The site on this Peptidase A2 domain-containing protein from a Dehalococcoidia bacterium posed a problem of mixed chemistry. Nonpolar side chains on its strands and loops lay among charged residues and exposed backbone, so a binder had to cover greasy surface without stranding polar groups.

Target sequence, possibly one domain of the protein: MDYKYSKRFDPPAPVVELSICAPLSNASTSSVALVDSGADITVVPEPIISRLRLRRVDSMSASGFGKGVIEATVYSAILGVEGILNPKIYRILSWNEDYALIGRDLLNKLIAVLNGPNEELGLREV

Starting minibinder, 63 residues: MTSYKVTVDPFEDEDGNPKADVEIERTTNGSTFKANGTVDLSEAEDFLEQAKESGAEYQIIVN

The two are predicted to dock like this:
């Protein structure tokens, strides 16, 4: 499946729509998500946590949020990418941006092709 | 009416940490949604508590 890079980012960035669901409710939403192989774990905007009433399941040390190492709250959510990744349970973090990061927790299940010259992202499940 | 079927298959990982393979099946007015994953055993217990708090019908299968 081929996706255009988003010009919402400068320079344009590889994005896809991430589906986020609460594990035991009908509550679901989606977020623009940046494909980020530098991220160990998928991160979603903080308002999604409250909107879906996601429950805290742990805490962990996390870095890369511009404040050194912090203690971050871990949530459990069902994540998917329509037509690419079937819904599965993941542990996620949240942050103050209005877009998500798809980390290696999801990307390691995929073949991702970053076609910079054409500004296109190719994704498929292996 | 919403109902849940939560299947919990507990095990210990290589380091002895308690885990569970969980499948969540949600049925709403005849439509079925499924998701699965491997979680800490305590997280599986939290899923069961969430189901009880929702007031929905649930079925628990522990192997």
């Amino acid at each position: 499946m081929d996706y255009k890079y988003s010009k919402r980012f400068d320079p344009p960035a590889p994005v896809v729509e991430l589906s986020i669901c609460a594990p035991l409710s009908n509550a679901s939403t989606s977020s623009v998500a940046l494909v980020d192989s530098g991220a160990d774990i998928t991160v979603v905007p903080e308002p999604i946590i409250s909107r879906l009433r996601l429950r805290r399941v742990d805490s962990m040390s996390a870095s890369g949020f511009g404040k050194g190492v912090i203690e971050a709250t871990v949530y459990s959510a069902i994540l998917g990418v329509e037509g690419i990744l079937n819904p599965k349970i993941y542990r996620i973090l949240s942050w103050n941006e209005d877009y998500a990061l798809i980390g290696r927790d999801l990307l390691n299940k995929l073949i991702a092709v970053l076609n910079g010259p054409n500004e296109e992202l190719g994704l498929r499940e292996v | 009416m919403t109902s849940y079927k939560v299947t919990v298959d507990p095990f210990e990982d290589e380091d002895g940490n308690p885990k569970a393979d969980v499948e969540i099946e949600r049925t709403t007015n005849g439509s079925t949604f499924k998701a699965n994953g491997t979680v800490d055993l305590s997280e599986a217990e939290d899923f069961l508590e969430q189901a009880k708090e929702s007031g929905a019908e649930y079925q628990i299968i522990v192997n």

All structures and binding outcomes here were predicted by a model, and none was measured. Target residues are labelled as such, and all others belong to the binder.

## Mutant 1: p.Asp9Thr, p.Glu43Val

Asp9, in strand 1, had no steady target contact, while helical Glu43 rested against target Val57 and hydrogen-bonded to target Ser76. Predicted affinity rose over the start, making this mutant the current lead. Val43 still met target Val57, although the hydrogen bond disappeared, as did Asp40's salt bridge to target Arg91. Valine may have suited this nonpolar neighbour better than a carboxylate, but neither swap was tested alone.

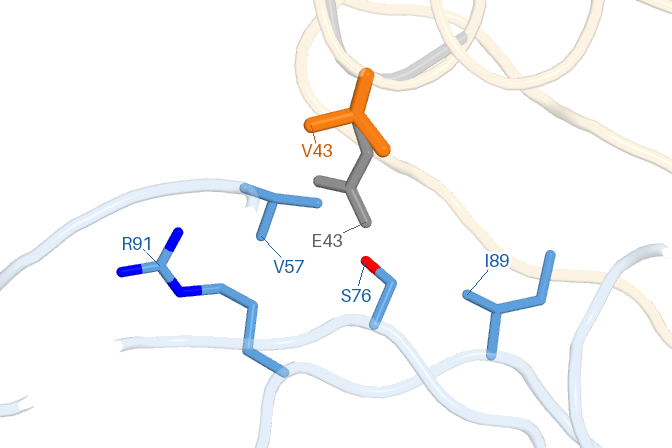
The p.Glu43Val swap, old side chain gray and new orange, with target Val57, Ser76, Ile89 and Arg91 in blue. These views use one predicted model apiece and draw its polar contacts as dashes; some don't hold up in repeat predictions, and the text doesn't count them.

## Mutant 2: p.Ala35Asp, p.Asn36Lys

In strand 3, Ala35 lay against target Ile78 and Pro87, and Asn36 shared a backbone hydrogen bond with target Ile89. The calculation strongly disfavored the pair. No reliable binding arrangement emerged. Burying aspartate against nonpolar residues, or bringing lysine near target Lys88, could have been responsible.

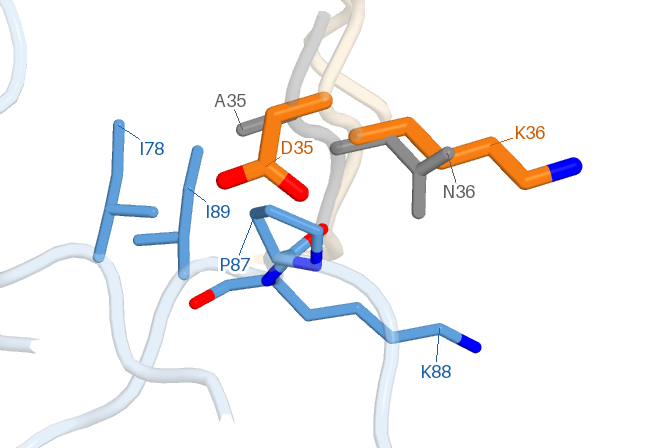
The p.Ala35Asp and p.Asn36Lys swaps laid onto the earlier pose, with target Ile78, Pro87, Lys88 and Ile89.

## Mutant 3: p.Arg26Lys, p.Phe33Tyr, p.Ala35Glu

Arg26, in strand 2, touched target Asn26 and hydrogen-bonded to the backbone of target Ser25. Phe33 and Ala35 covered target Ile78 and Pro87. Predicted affinity fell sharply, and the binder could not be placed with confidence. Charge at position 35 was again a suspect, though the added hydroxyl or the lost guanidinium may also have mattered.

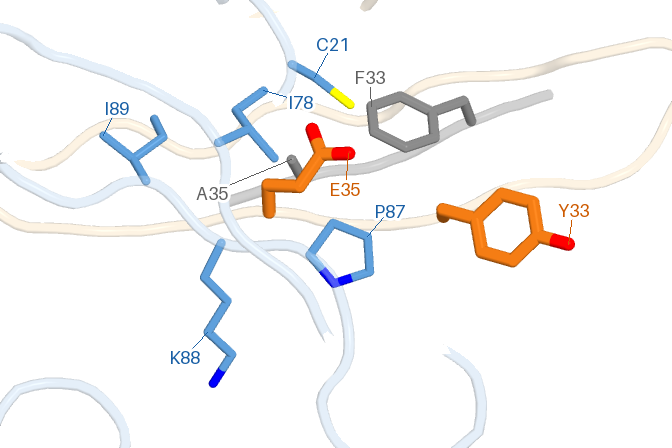
The p.Ala35Glu and p.Phe33Tyr swaps, with target Cys21, Ile78, Pro87 and Ile89.

## Mutant 4: p.Met1Pro, p.Asn36Asp, p.Glu49Gln

Asn36 bonded to target Ile89 through the backbone, whereas terminal Met1 and helical Glu49 had no lasting target partners. The calculation favored this mutant, which became the current lead. Asp36 kept the backbone bond and added a salt bridge to target Lys88. Elsewhere, Tyr58 gained a hydrogen bond to the backbone of target Leu24, and Glu53 lost its bridge to target Arg55. The new charge pair was a plausible cause, though it was never isolated.

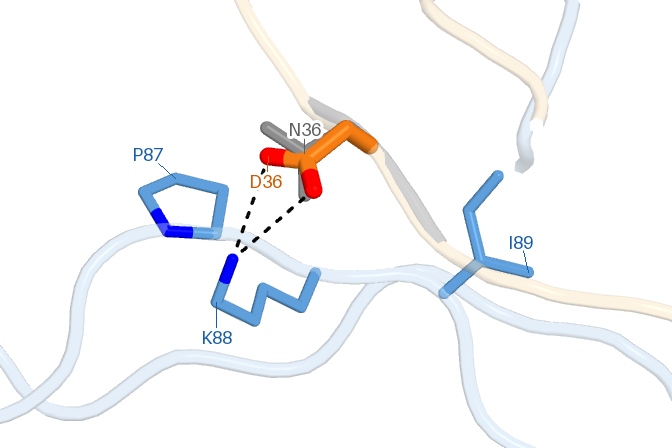
The p.Asn36Asp swap, with target Pro87, Lys88 and Ile89.

## Mutant 5: p.Arg26Asp, p.Ala35Val

Arg26 engaged target Ser25 and Asn26, and Ala35 faced target Ile78 and Pro87. Predicted affinity decreased greatly, leaving no trustworthy model of the complex. Aspartate lacked arginine's reach and hydrogen-bond donors, and even uncharged valine may have been too bulky at position 35.

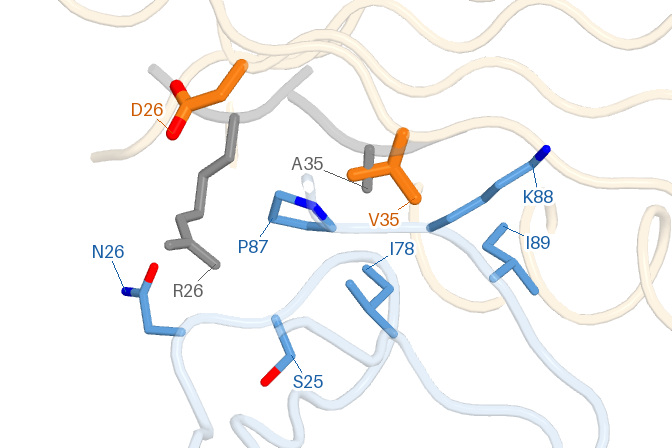
The p.Ala35Val and p.Arg26Asp swaps, with target Ser25, Asn26, Ile78 and Pro87.

## Mutant 6: p.Tyr4Trp

Tyr4, in strand 1, leaned on target Leu24 and Ser25 and hydrogen-bonded to the backbone of target Asn26. Predicted affinity was essentially unchanged, so the current lead stood. Tryptophan kept the packing without the hydrogen bond, its larger ring perhaps offsetting the loss.

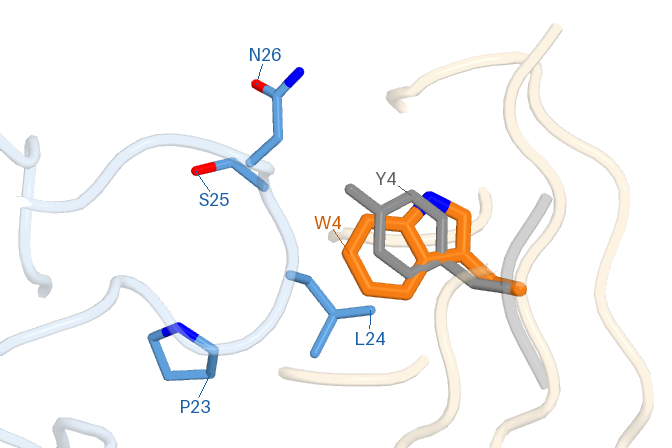
The p.Tyr4Trp swap, with target Pro23, Leu24, Ser25 and Asn26.

## Mutant 7: p.Tyr4Trp, p.Thr7Ile

Tyr4 lay along the same target loop, while Thr7, also in strand 1, made no stable contact. Predicted affinity held about level, and neither swap was kept. Trp4 again met target Leu24 and Ser25, and Ile7 found no partner. A hydrogen bond gained by Arg26 may have balanced one lost by Tyr58.

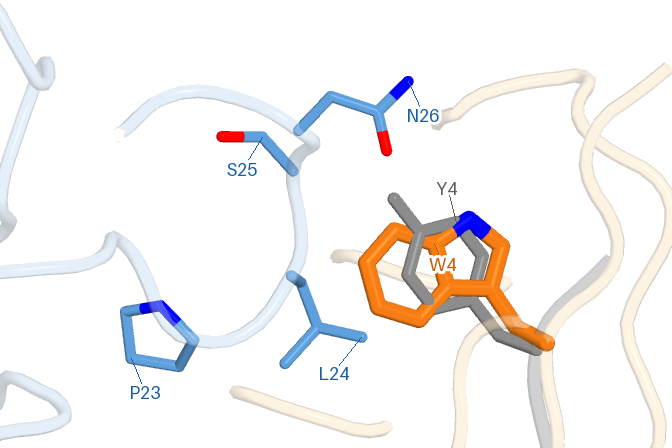
The p.Tyr4Trp swap beside target Pro23 through Asn26.

## Mutant 8: p.Glu23Ile

Glu23, in strand 2, had no persistent contact with the target. Predicted affinity increased greatly, and this became the current lead. Ile23 had no such contact either, but other residues changed partners. Tyr4 moved its hydrogen bond from the backbone of target Asn26 to that of target Leu24, which Tyr58 released. Arg26 bonded to target Asn26, and Ala51 reached target Leu24. Direct contacts did not explain the gain; strand-favoring isoleucine may have steadied the sheet.

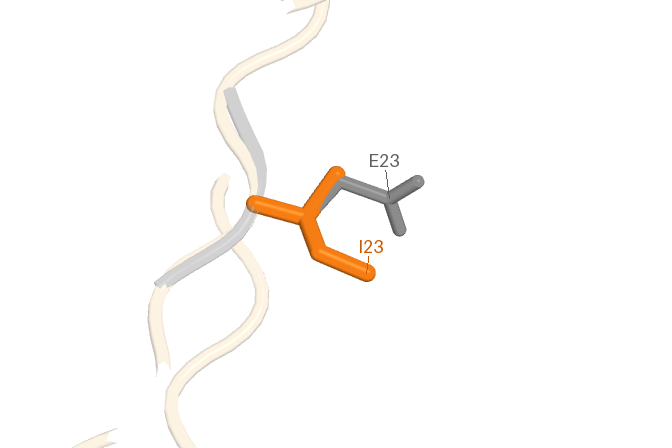
The p.Glu23Ile swap, with no target residue near enough to draw.

## Mutant 9: p.Lys34Arg

Lys34, in strand 3, only grazed target Pro87. The calculation was about indifferent, and lysine stayed. Arginine brushed the same proline, consistent with a marginal position that accepted either cation.

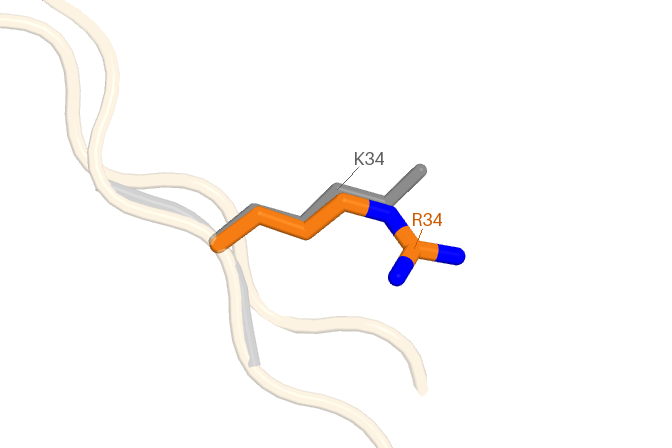
The p.Lys34Arg swap, with no target residue within drawing range.

## Mutant 10: p.Asn29Asp

Asn29 sat in a loop without a regular target partner. Predicted affinity fell, and the swap was dropped. Asp29 gained no partner, so the contacts left this loss unexplained.

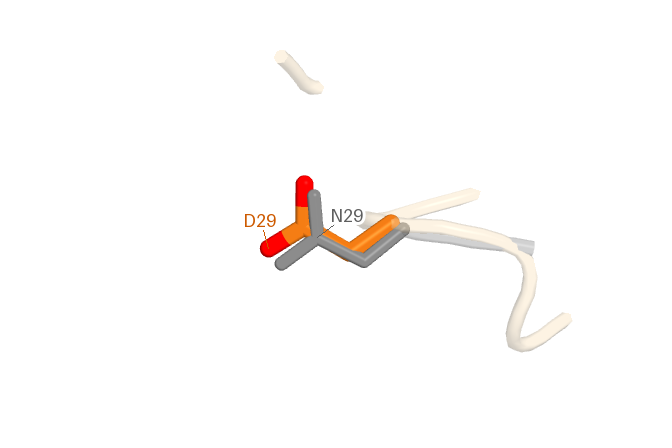
The p.Asn29Asp swap, with no target residue close enough to show.

## Mutant 11: p.Tyr4Trp, p.Ser31Lys, p.Thr32Val

Tyr4 now rested on target Leu24 and hydrogen-bonded to the backbone of target Leu24 and Ser25. Ser31 and Thr32, in strand 3, had no steady contacts. This combination was strongly disfavored by the calculation. Trp4 touched both target residues but bonded to neither, Arg26 lost its bond to target Ser25, and Ala51 left target Leu24. New nonpolar contacts from Val6 and Ile24 apparently could not make up for a looser hold on this loop.

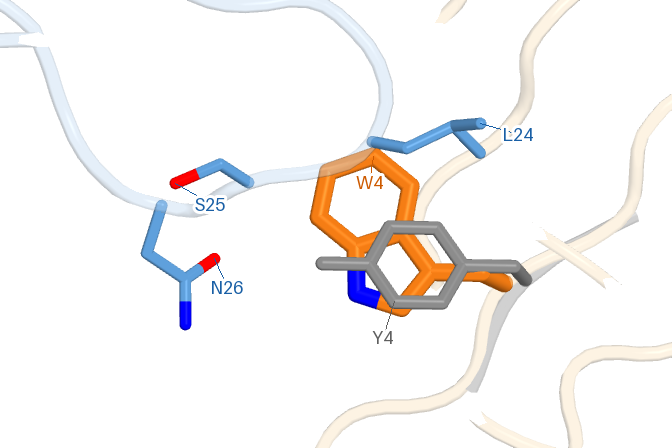
The p.Tyr4Trp swap, with target Leu24, Ser25 and Asn26.

## Mutant 12: p.Tyr4Trp, p.Ser31Lys

Loop-bound Tyr4 and noncontacting Ser31 were replaced, this time with Thr32 retained. Predicted affinity decreased relative to the current lead. Position 4's hydrogen bonds and Ala51's contact vanished again, but Arg26 held on, possibly explaining the milder loss.

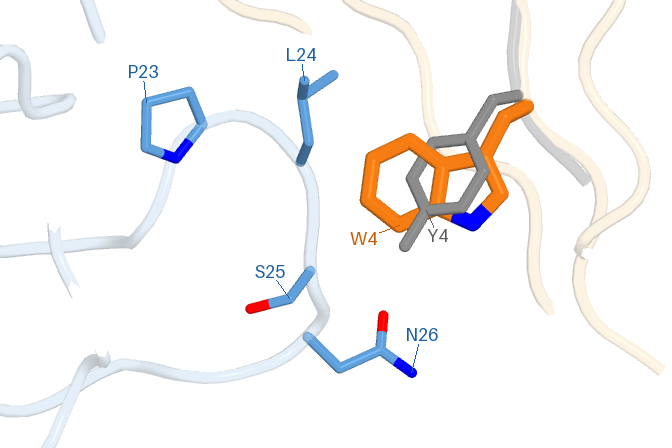
The p.Tyr4Trp swap near target Pro23, Leu24, Ser25 and Asn26.

## Mutant 13: p.Tyr4Trp, p.Lys34Arg

Tyr4 held the backbone of target Leu24 and Ser25, while Lys34 skimmed target Pro87. Predicted affinity fell steeply. Trp4 packed without hydrogen bonds, Arg34 remained marginal, and Ala51 lost target Leu24. Each swap had been neutral alone, but tryptophan had been tested singly only before p.Glu23Ile. Tyrosine's hydroxyl probably mattered more in the newer arrangement.

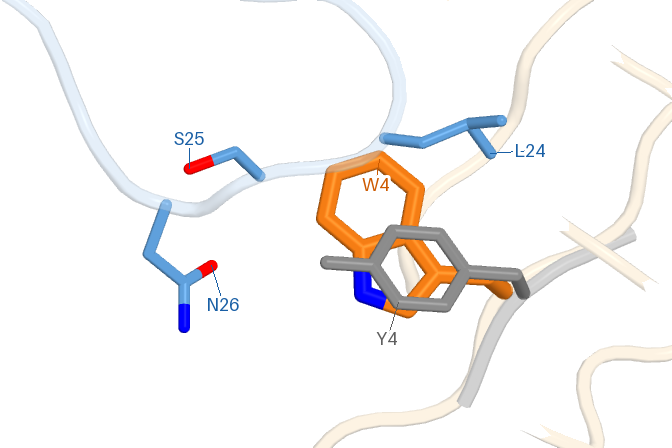
The p.Tyr4Trp swap alongside target Leu24 through Asn26.

## Mutant 14: p.Thr28Arg, p.Ala35Met, p.Ala51Trp

Thr28, in strand 2, just reached target Asn26. Ala35 met target Ile78 and Pro87, and helical Ala51 met target Leu24. The calculation heavily disfavored this mutant and yielded no dependable complex. All three side chains grew, suggesting crowding. Every Ala35 replacement had added bulk and fared badly, though always alongside other swaps.

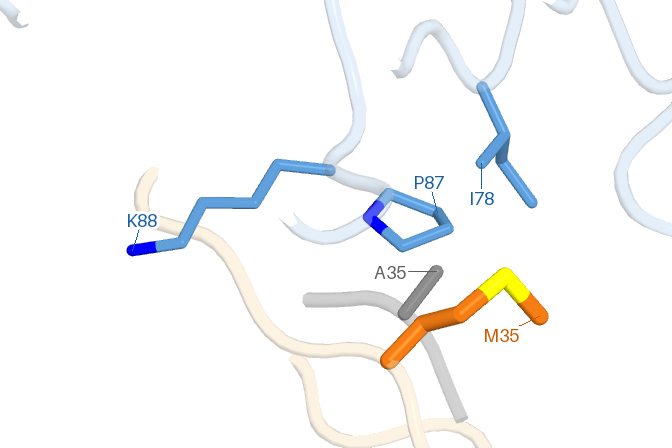
The p.Ala35Met swap, with target Ile78, Pro87 and Lys88.

## Mutant 15: p.Ile24Val

Ile24, in strand 2, nestled against target Pro23 and Leu24. Predicted affinity decreased sharply. Valine, one carbon smaller, scarcely reached target Pro23, and Tyr4 lost its hold on target Leu24 and Ser25 as Tyr58 moved in. Isoleucine's extra reach seemed to support the surrounding contacts as well as its own.

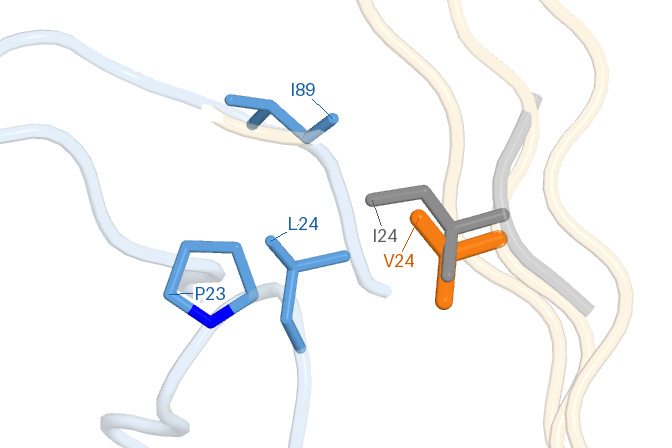
The p.Ile24Val swap, with target Pro23, Leu24 and Ile89.

## Mutant 16: p.Asp36His, p.Phe47Ile

Asp36 paired with target Lys88 and the backbone of target Ile89, while helical Phe47 spanned target Pro23, Leu24, Ser76 and Ile89. A large fall in predicted affinity followed. His36 kept the backbone bond but traded the salt bridge for simple packing, and Ile47 reached only target Leu24. Either the lost charge pair or the reduced coverage could have been costly.

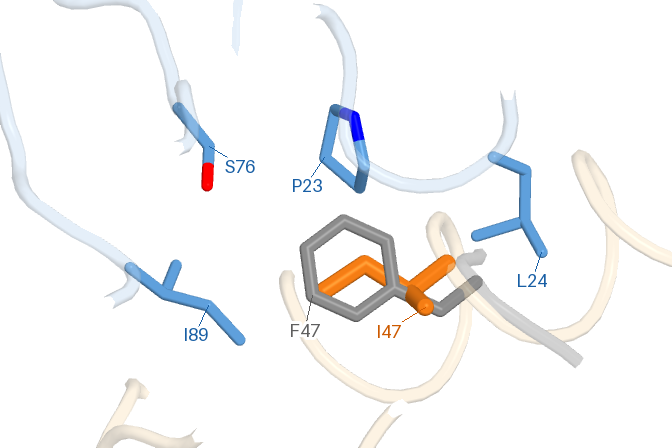
The p.Phe47Ile swap, with target Pro23, Leu24, Ser76 and Ile89.

## The final design

Mutant 8 was the best overall, with predicted affinity far above the start and a confidently modelled interface. It carried p.Met1Pro, p.Asp9Thr, p.Glu23Ile, p.Asn36Asp, p.Glu43Val and p.Glu49Gln.

Final sequence: PTSYKVTVTPFEDEDGNPKADVIIERTTNGSTFKADGTVDLSVAEDFLQQAKESGAEYQIIVN

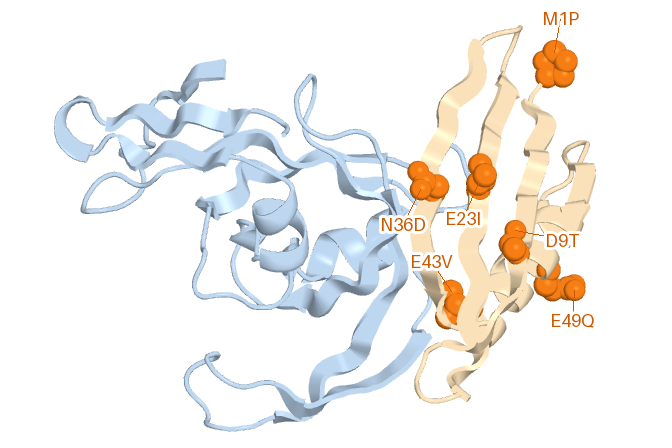
The final complex, target pale blue and binder pale orange, with side chains changed from the start as orange spheres.

## What the predictions favored

The predictions favored a closely fitted nonpolar centre: Ile24 and aromatic Phe47 against target Pro23 and Leu24, and Phe33 with small Ala35 against target Ile78 and Pro87. Around it, hydrogen-bond donors Tyr4 and Arg26 held the target loop. Acidic Asp36 beside target Lys88 and nonpolar Val43 beside target Val57 both arrived in favored combinations. Ile23, outside the interface, gave the only gain traceable to a single swap.

The calculations argued against shortening Ile24 or putting aspartate at position 29. Less directly, through combined swaps, they also argued against bulk or charge at position 35, tryptophan at position 4 once Ile23 was present, and giving up Asp36's charge together with Phe47's ring.